# Design review: a minibinder against Tannerella hemagglutinin

The starting design is a 74-residue minibinder that lays two helices against a mostly helical site on hemagglutinin from Tannerella.

Target sequence, possibly a single domain: MKKIGNIDLTRATKAGHIDFIRAVCEAAEAEEGVLANDVARKAVEALKAAYNEERENLILSNKSLLTDDIHAADTERDGLFTGFKGTVMAQQRMPYADKAKAAKELTQRIKDFRLRRTLQLDEETALLGKLIEECEEKYATHVEQLSVTAYVSALKEANDRVHRLINERMQNQRLRKEAEVDMARRQSDAAYRRLVEVVNAMEVLLGDEAGVGHFIDFMNALIKRYRQVVFAKRKRNKDAAVEG

Starting design: SARPIRTKIEVVAIATKNNRDAMATARGDGDDDAYQIARRRFHKYGRIRPRLKQELPDYRAEHGPGADDDDDDN

Co-folded model of the target and the binder:
């Protein structure tokens, strides 16, 4: 008497899991015996729905979004930088030689950073962080002579705010995507176990009249291939010393 | 432990219904061989269903040993 064997799907990679569930769905849809019983047919439909959710959640996990908060913080930072740069540049024409010299030198250093609006946010944040550090250390005397210490402090706070918001969004998006993929995978596993339970019950109770023997043979061959490709390589690398 | 038994009950109930429908189709077609096959399967599966229901833990707690639970979905 045939039975679909056990498999531990929790050890599969995300792609391997989706591939296995897809293969099961395709095989079940090709089997008239499986589809002839409404309990089994509904189990196949549930597995297909779970598979589509799992696949769609994995596809969506690759997208990145910019929030209104990051846009606002970036706009404020850009305004402060424009004001800082403008205030320094304006002092190049001061009638006081020390201020005019400090303004020319700091202006040249600001230009050396090549800060543009076309830079990616992470790149702009890193370059501004370096400029701010130099303004606090190497060019601290220039900053004081030009009376722009408050601008440097405000720019530092605005730059740090952009940095924190970018990291926070990236962490939240990554964690949410992982949780959504994991939940969809658990639903696929539950639907798979239900289908296996129904088909095994059909074979036990109805025998050859169920017409599921070919599907059971396919499933056991699929499980064997999956174990040989996925688990055997992983188990051989890890469990060679622990065999037990 | 009750879930595998409930699944078996669902499967055999559908098989019973399918063979009842097959009897009706065979009679309409005048196919006596198909009718007799479907009738034998209908009665076979119809007898399995109540035996599976008696194996449920809640059935024994509510009805005691030997209670007859005839499902009128016949």
């Amino acid at each position: 008497m045939k039975k679909i064997g056990n498999i531990d799907l929790t050890r599969a990679t995300k792609a391997g899991h989706i591939d296995f569930i897809r293969a099961v769905c395709e095989a079940a849809e090709a089997e008239e015996g499986v589809l002839a019983n409404d309990v089994a047919r509904k189990a196949v439909e549930a597995l297909k729905a779970a598979y589509n959710e799992e696949r769609e959640n994995l596809i969506l996990s690759n997208k990145s979004l910019l929030t209104d908060d990051i846009h606002a913080a970036d706009t404020e930072r850009d305004g402060l930088f424009t004001g800082f740069k403008g205030t320094v540049m304006a002092q190049q024409r001061m009638p006081y030689a020390d201020k005019a010299k400090a303004a020319k030198e700091l202006t040249q250093r600001i230009k050396d950073f090549r800060l543009r609006r076309t830079l990616q946010l992470d790149e702009e944040t890193a370059l501004l962080g370096k400029l701010i550090e130099e303004c606090e250390e190497k060019y601290a005397t220039h900053v004081e002579q030009l009376s722009v210490t408050a601008y440097v402090s405000a720019l530092k706070e605005a730059n740090d705010r952009v940095h924190r918001l970018i990291n926070e969004r990236m962490q939240n998006q990554r964690l949410r995507k992982e949780a959504e993929v994991d939940m969809a995978r658990r639903q696929s596993d539950a639907a798979y176990r239900r289908l296996v339970e129904v088909v095994n019950a059909m074979e036990v109770l109805l025998g050859d009249e169920a017409g599921v023997g070919h599907f059971i043979d396919f499933m056991n061959a699929l499980i064997k291939r999956y174990r040989q490709v996925v688990f055997a390589k992983r188990k051989r690398n890890k469990d060679a010393a622990v065999e037990g | 432990s009750a879930r595998p038994i409930r699944t078996k009950i669902e499967v055999v109930a559908i098989a019973t219904k399918n063979n009842r429908d097959a009897m009706a189709t065979a009679r309409g077609d005048g196919d006596d061989d198909a009718y007799q096959i479907a009738r034998r399967r209908f009665h076979k599966y119809g007898r399995i269903r109540p035996r599976l229901k008696q194996e449920l833990p809640d059935y024994r707690a509510e009805h005691g040993p030997g209670a007859d639970d005839d499902d009128d979905d016949n």

Target residues are labelled as such throughout; all others belong to the binder. Helix 1 supplies most of the interface. Arg3, Thr7 and Glu10 meet the charged target pair Arg194 and Glu197, while Lys8, Val11 and Ala15 cover a nonpolar patch of target Ala201, Met202, Leu205 and Leu206. Ile14 and Asn18 reach target Ala36 to Asp38. From helix 2, Arg41 and Tyr45 engage target Glu209, and Leu52 rests on target Leu205.

All structures and outcomes here come from prediction, and none has been measured. Each variant is made from the baseline, the best design so far, and compared with it.

## 1. P4I/E10Y/A15N

Pro4 grazes target Glu197, Glu10 forms a salt bridge with target Arg194, and Ala15 sits against target Leu206. The variant scores far below the baseline and is dropped. No reliable pose emerges. A polar asparagine may fit badly against leucine, but the three effects cannot be separated.

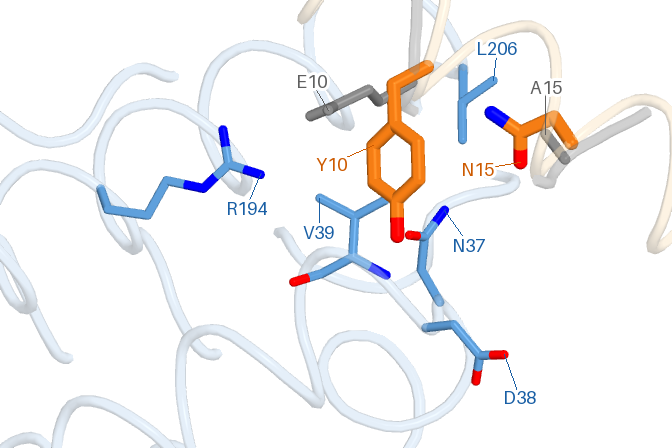
E10Y and A15N are overlaid on the baseline pose near target Arg194 and Leu206, with old side chains gray, new ones orange and target residues blue. Each close-up shows one of several predicted models, with close polar atoms joined by dashes; some don't hold up in repeat predictions, and the text doesn't count them.

## 2. R3W/E10G

Arg3 and Glu10 make salt bridges to target Glu197 and Arg194, respectively. Replacing both brings a large predicted loss, so the baseline stands. The binder's placement becomes uncertain. Both charges are gone, and glycine may also loosen helix 1.

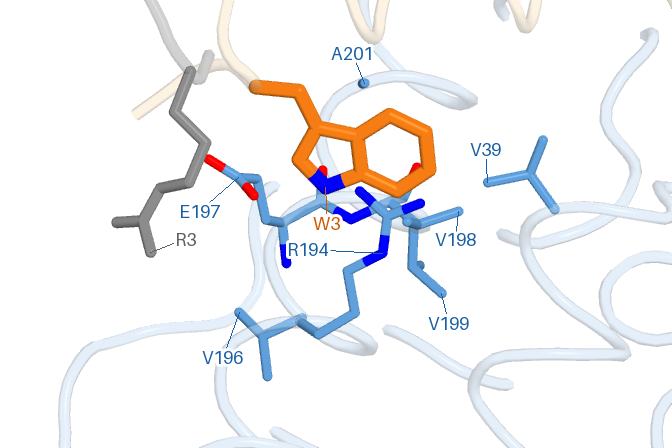
R3W is overlaid on the baseline pose near target Arg194 and Glu197.

## 3. I14S

Ile14 lies against target Asn37 and Asp38. The serine variant is predicted to bind better and becomes the baseline. Ser14 hydrogen-bonds to the backbone of target Asp38, suggesting that this polar edge suits a small hydrogen-bonding group better than a hydrocarbon.

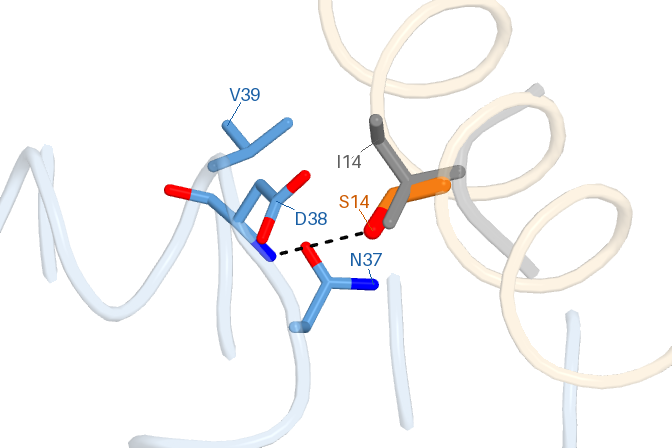
I14S is shown with target Asn37, Asp38 and Val39.

## 4. V12Y

Val12 only brushes target Leu205. Tyrosine makes a poorer predicted binder and is not kept. The ring contacts target Leu205 and Leu206, and Lys17 gains a salt bridge to target Asp38. However, Thr7 loses its packing against target Glu197 and Val198, and Val11 its backbone hydrogen bond to target Asn37. The bulky ring probably shifts helix 1.

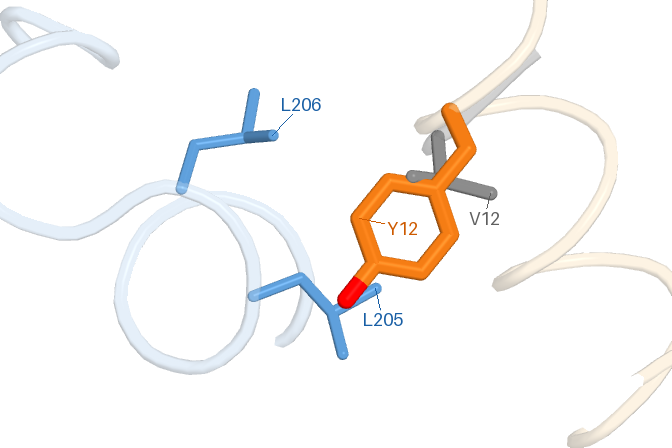
V12Y is shown with target Leu205 and Leu206.

## 5. E10M/V12I

Glu10 pairs with target Arg194, while Val12 scarcely reaches target Leu205. The result is a predicted gain, and both mutations carry forward. Met10 settles against target Val39 and Ile12 against target Leu205, though Val11 loses its packing with target Ala201. Modest added nonpolar contact seems to outweigh the lost salt bridge, but neither mutation is tested alone.

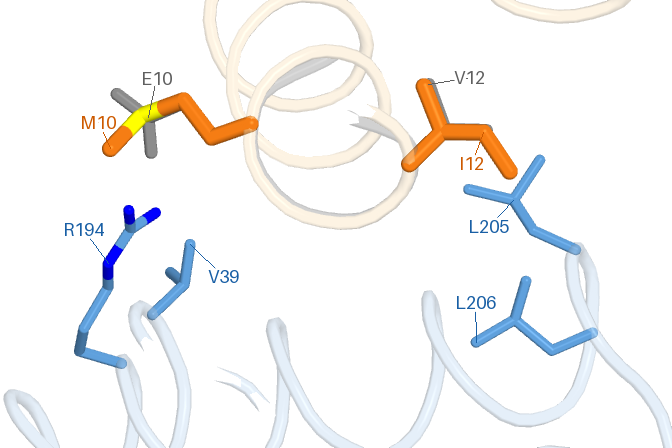
E10M and V12I appear with target Val39, Arg194, Leu205 and Leu206.

## 6. L52K

Leu52, on helix 2, leans on target Leu205. With lysine the design is predicted to bind far worse, and leucine stays. There is no dependable pose to inspect, but a charge beside this nonpolar patch is plausibly costly.

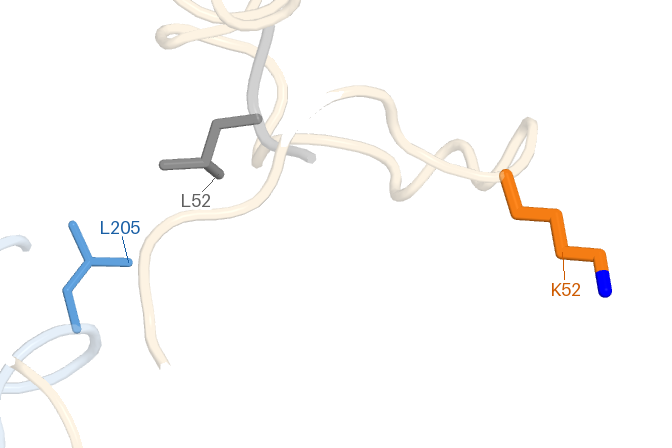
L52K is overlaid on the baseline pose beside target Leu205.

## 7. R3L/I12N/S14K

In this baseline Arg3 only skims target Glu197, Ile12 contacts target Leu205, and Ser14 bonds to the backbone of target Asp38. The variant is far inferior by the score and is discarded. It cannot be placed with confidence. Asparagine may spoil the nonpolar contact, and lysine may be too long for position 14.

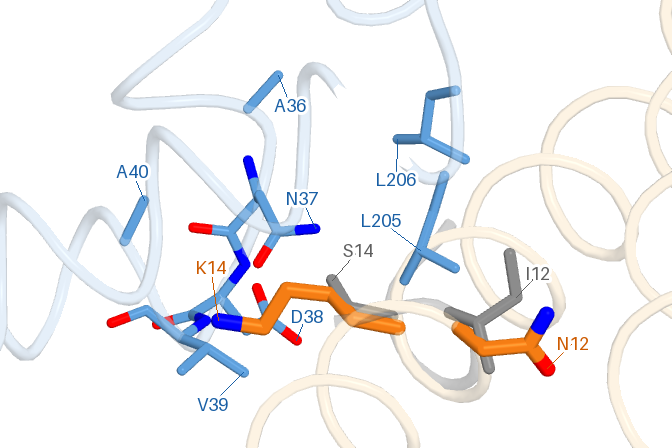
S14K and I12N are overlaid on the baseline pose near target Asp38 and Leu205.

## 8. R3M/Y45L

Arg3 has little contact with target Glu197, whereas Tyr45 both covers target Leu206 and hydrogen-bonds to target Glu209. A large predicted loss leaves the baseline unchanged. Met3 remains marginal, Leu45 hardly reaches target Leu206, and Lys44 loses a salt bridge to target Glu209. Losing tyrosine's reach and hydroxyl is the likelier cause, though it is not isolated.

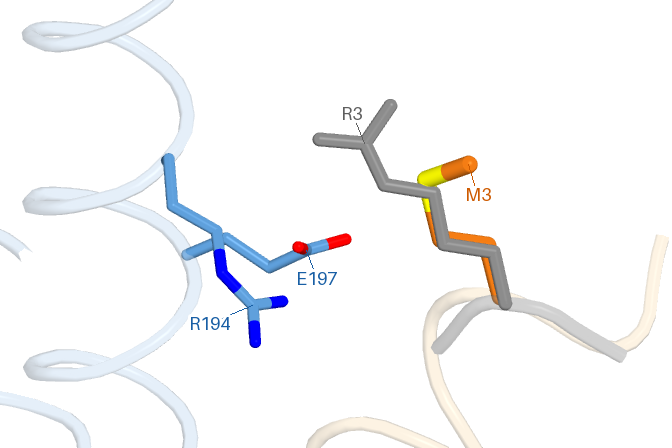
R3M is shown with target Arg194 and Glu197.

## 9. R3N/T7V/V11E

Arg3 grazes target Glu197. Thr7 hydrogen-bonds to target Arg194 and lies against target Glu197 and Val198. Val11 nestles against target Met202 and Leu205, its backbone bonding to target Asn37. This combination scores far below the baseline and is set aside. Without a trustworthy pose, the suspected causes are a charge in the nonpolar centre and the loss of threonine's hydroxyl.

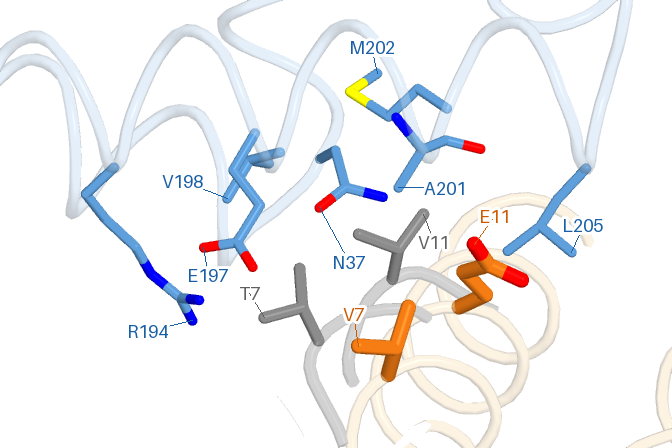
V11E and T7V are overlaid on the baseline pose near target Arg194, Val198 and Met202.

## 10. M10A

Met10 rests on target Val39. Alanine scores about level with the baseline, which keeps methionine. Ala10 makes little contact, but Val11 now reaches target Val39, perhaps making up for the shorter side chain.

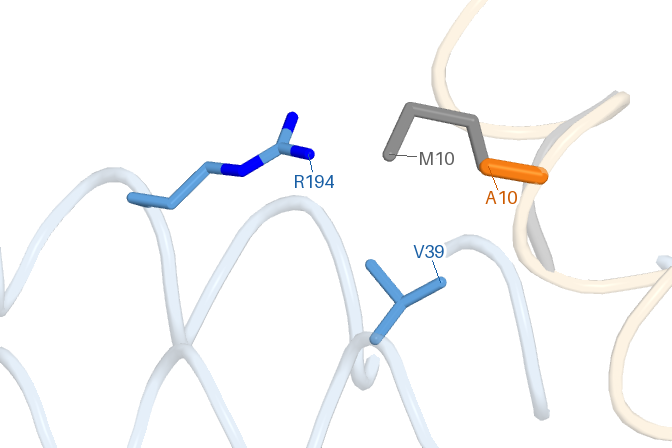
M10A is shown with target Val39 and Arg194.

## 11. R3L/P4N/R41I

Arg3 and Pro4 lightly touch target Glu197, and Arg41 lies along target Glu209 in a salt bridge. The variant is a poorer predicted binder and is dropped. Positions 3 and 4 stay marginal, and Ile41 keeps the packing without the charge. Tyr45 loses its hydrogen bond to target Glu209, and Ile12 its packing with target Leu205. A weakened polar network around that glutamate is a likely contributor.

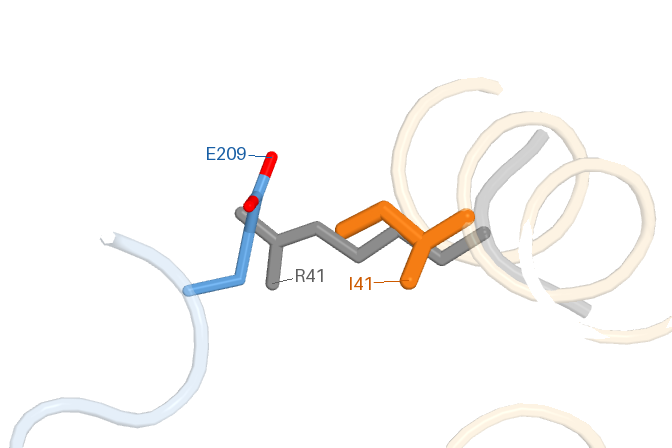
R41I is shown with target Glu209.

## 12. S14N/I48T/P50A

Ser14 bonds to the backbone of target Asp38, Ile48 brushes target Leu205, and Pro50 has no lasting target contact. Predicted binding is essentially unchanged, and the baseline stays. Asn14 keeps the backbone bond and adds hydrogen bonds to target Asn37 and Asp38, while positions 48 and 50 remain peripheral. Lys44 loses its salt bridge to target Glu209, so gains and losses may cancel.

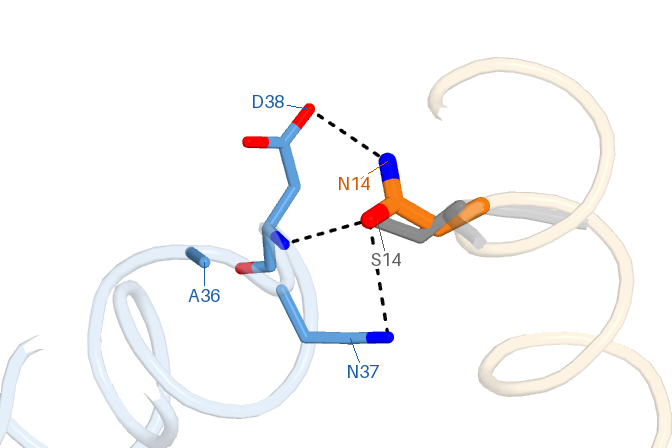
S14N appears with target Ala36, Asn37 and Asp38.

## 13. V11A/K44E

Val11 contacts target Met202 and Leu205, and Lys44 pairs with target Glu209. The variant is predicted to bind far worse, and neither mutation is kept. The modelled pose is unreliable. Alanine may leave a gap in the centre and glutamate may repel target Glu209; either could be responsible.

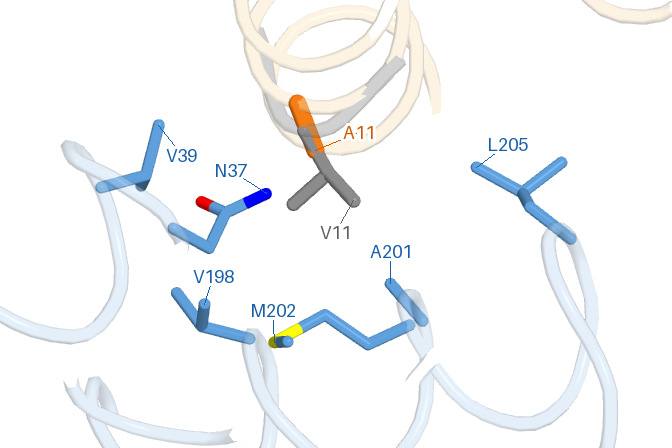
V11A is overlaid on the baseline pose near target Val39, Met202 and Leu205.

## 14. L52F

Leu52 sits against target Leu205. Phenylalanine scores far below it and is not adopted. The ring still contacts the same residue, so the contacts do not explain the loss. Taken with L52K, this suggests that shape matters here as well as nonpolar character.

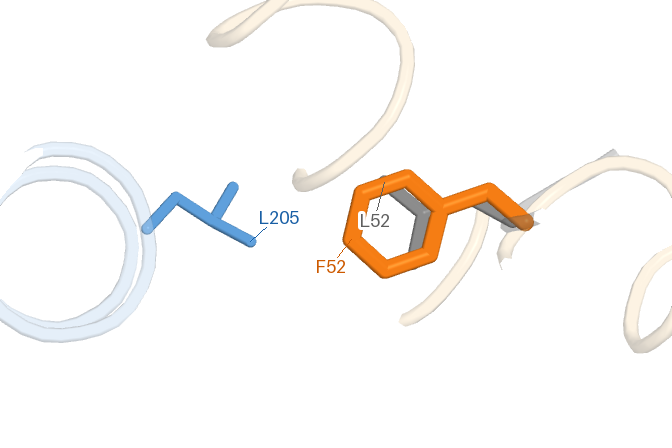
L52F is shown with target Leu205.

## 15. P4L/T16I/P50A

Pro4 skims target Glu197, while Thr16 and Pro50 make no consistent target contact. The variant is superior by the score and becomes the baseline. Leu4 now lies against target Glu197 and Val11 gains target Val39, while Ile16 and Ala50 stay off the interface. The added packing may help, as may removing prolines from helices, but no single mutation can take the credit.

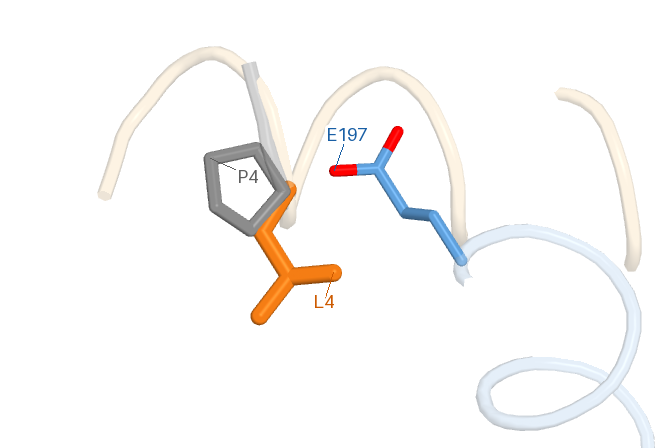
P4L is shown with target Glu197.

## 16. L4G/R41I

Leu4 rests on target Glu197, and Arg41 forms its salt bridge with target Glu209. The outcome is a predicted loss, so both stay. Gly4 makes little contact and Ile41 keeps only the packing, although Ile12 gains target Leu206. Both variants carrying R41I score below their baselines, which points toward the missing charge without isolating it.

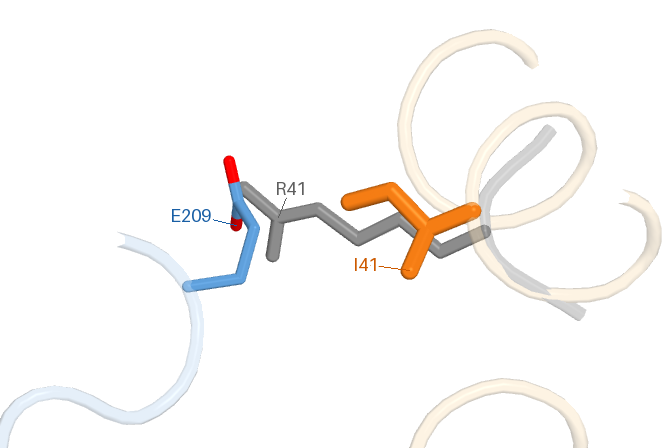
R41I appears beside target Glu209.

## 17. R41Q/K44E

Arg41 and Lys44 each make a salt bridge to target Glu209. The variant is a far poorer predicted binder and is discarded. No convincing pose is found. Exchanging two positive partners for a neutral and a negative one probably turns attraction into repulsion.

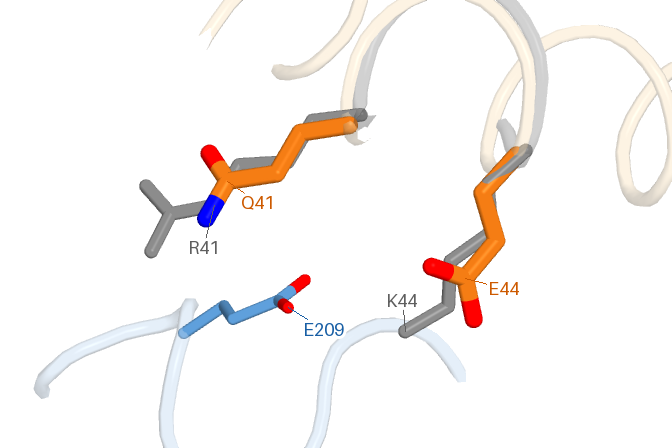
R41Q and K44E are overlaid on the baseline pose beside target Glu209.

## 18. K8F/S14R/K17N

Lys8 lies on target Leu205, while Ser14 and Lys17 hold target Asp38 through a backbone hydrogen bond and a salt bridge, respectively. The predicted loss is large, and the baseline stands. Phe8 adds contact with target Ala201 and Arg14 pairs with target Asp38, but the backbone bond and the salt bridges from positions 17 and 44 disappear. The bulkier residues may disturb the fit more than their new contacts repay.

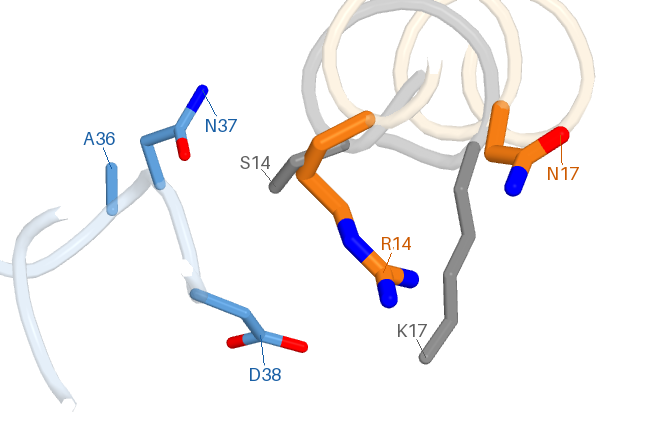
S14R and K17N appear with target Ala36, Asn37 and Asp38.

## The final design and what the target favors

The best design carries P4L/E10M/V12I/I14S/T16I/P50A. It scores far above the start, and its interface is confidently predicted.

Final design: SARLIRTKIMVIASAIKNNRDAMATARGDGDDDAYQIARRRFHKYGRIRARLKQELPDYRAEHGPGADDDDDDN

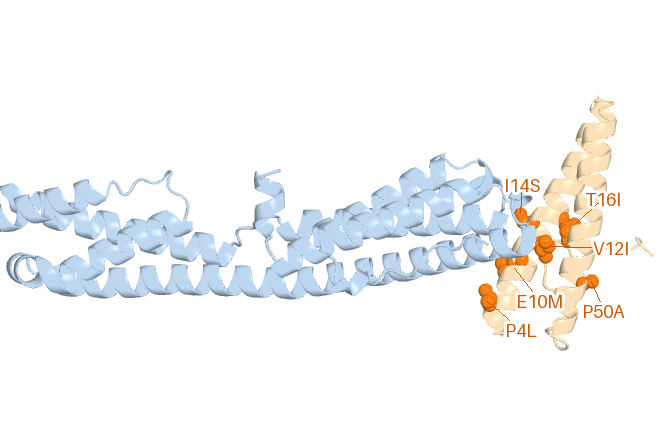
The final complex shows the target in pale blue and the binder in pale orange, with side chains that differ from the start as orange spheres.

The predictions favor a nonpolar centre of moderately sized side chains: Val11 against target Val39, Met202 and Leu205, Ile12 against target Leu205, and Ala15 against target Leu206. Position 10 accepts methionine or alanine. Leucine is preferred at position 52, although it is not among the final design's main contacts.

Around that centre, they favor matched polar partners. Thr7 hydrogen-bonds to target Arg194 and Glu197, with Arg3 and Leu4 also meeting that glutamate. A small, neutral hydrogen-bonding residue at position 14 and a positive Lys17 suit target Asp38, while Asn18 bonds to the backbone of target Ala36. Target Glu209 is best served by positive Arg41 and Lys44 together with the hydroxyl of Tyr45.

The predictions disfavor tyrosine at position 12 and lysine or phenylalanine at 52. On the less direct evidence of combined mutations, they also argue against polar residues at 11, 12 or 15, a smaller residue at 11, long positive side chains at 14, and removing or reversing the positive charges that face target Glu209.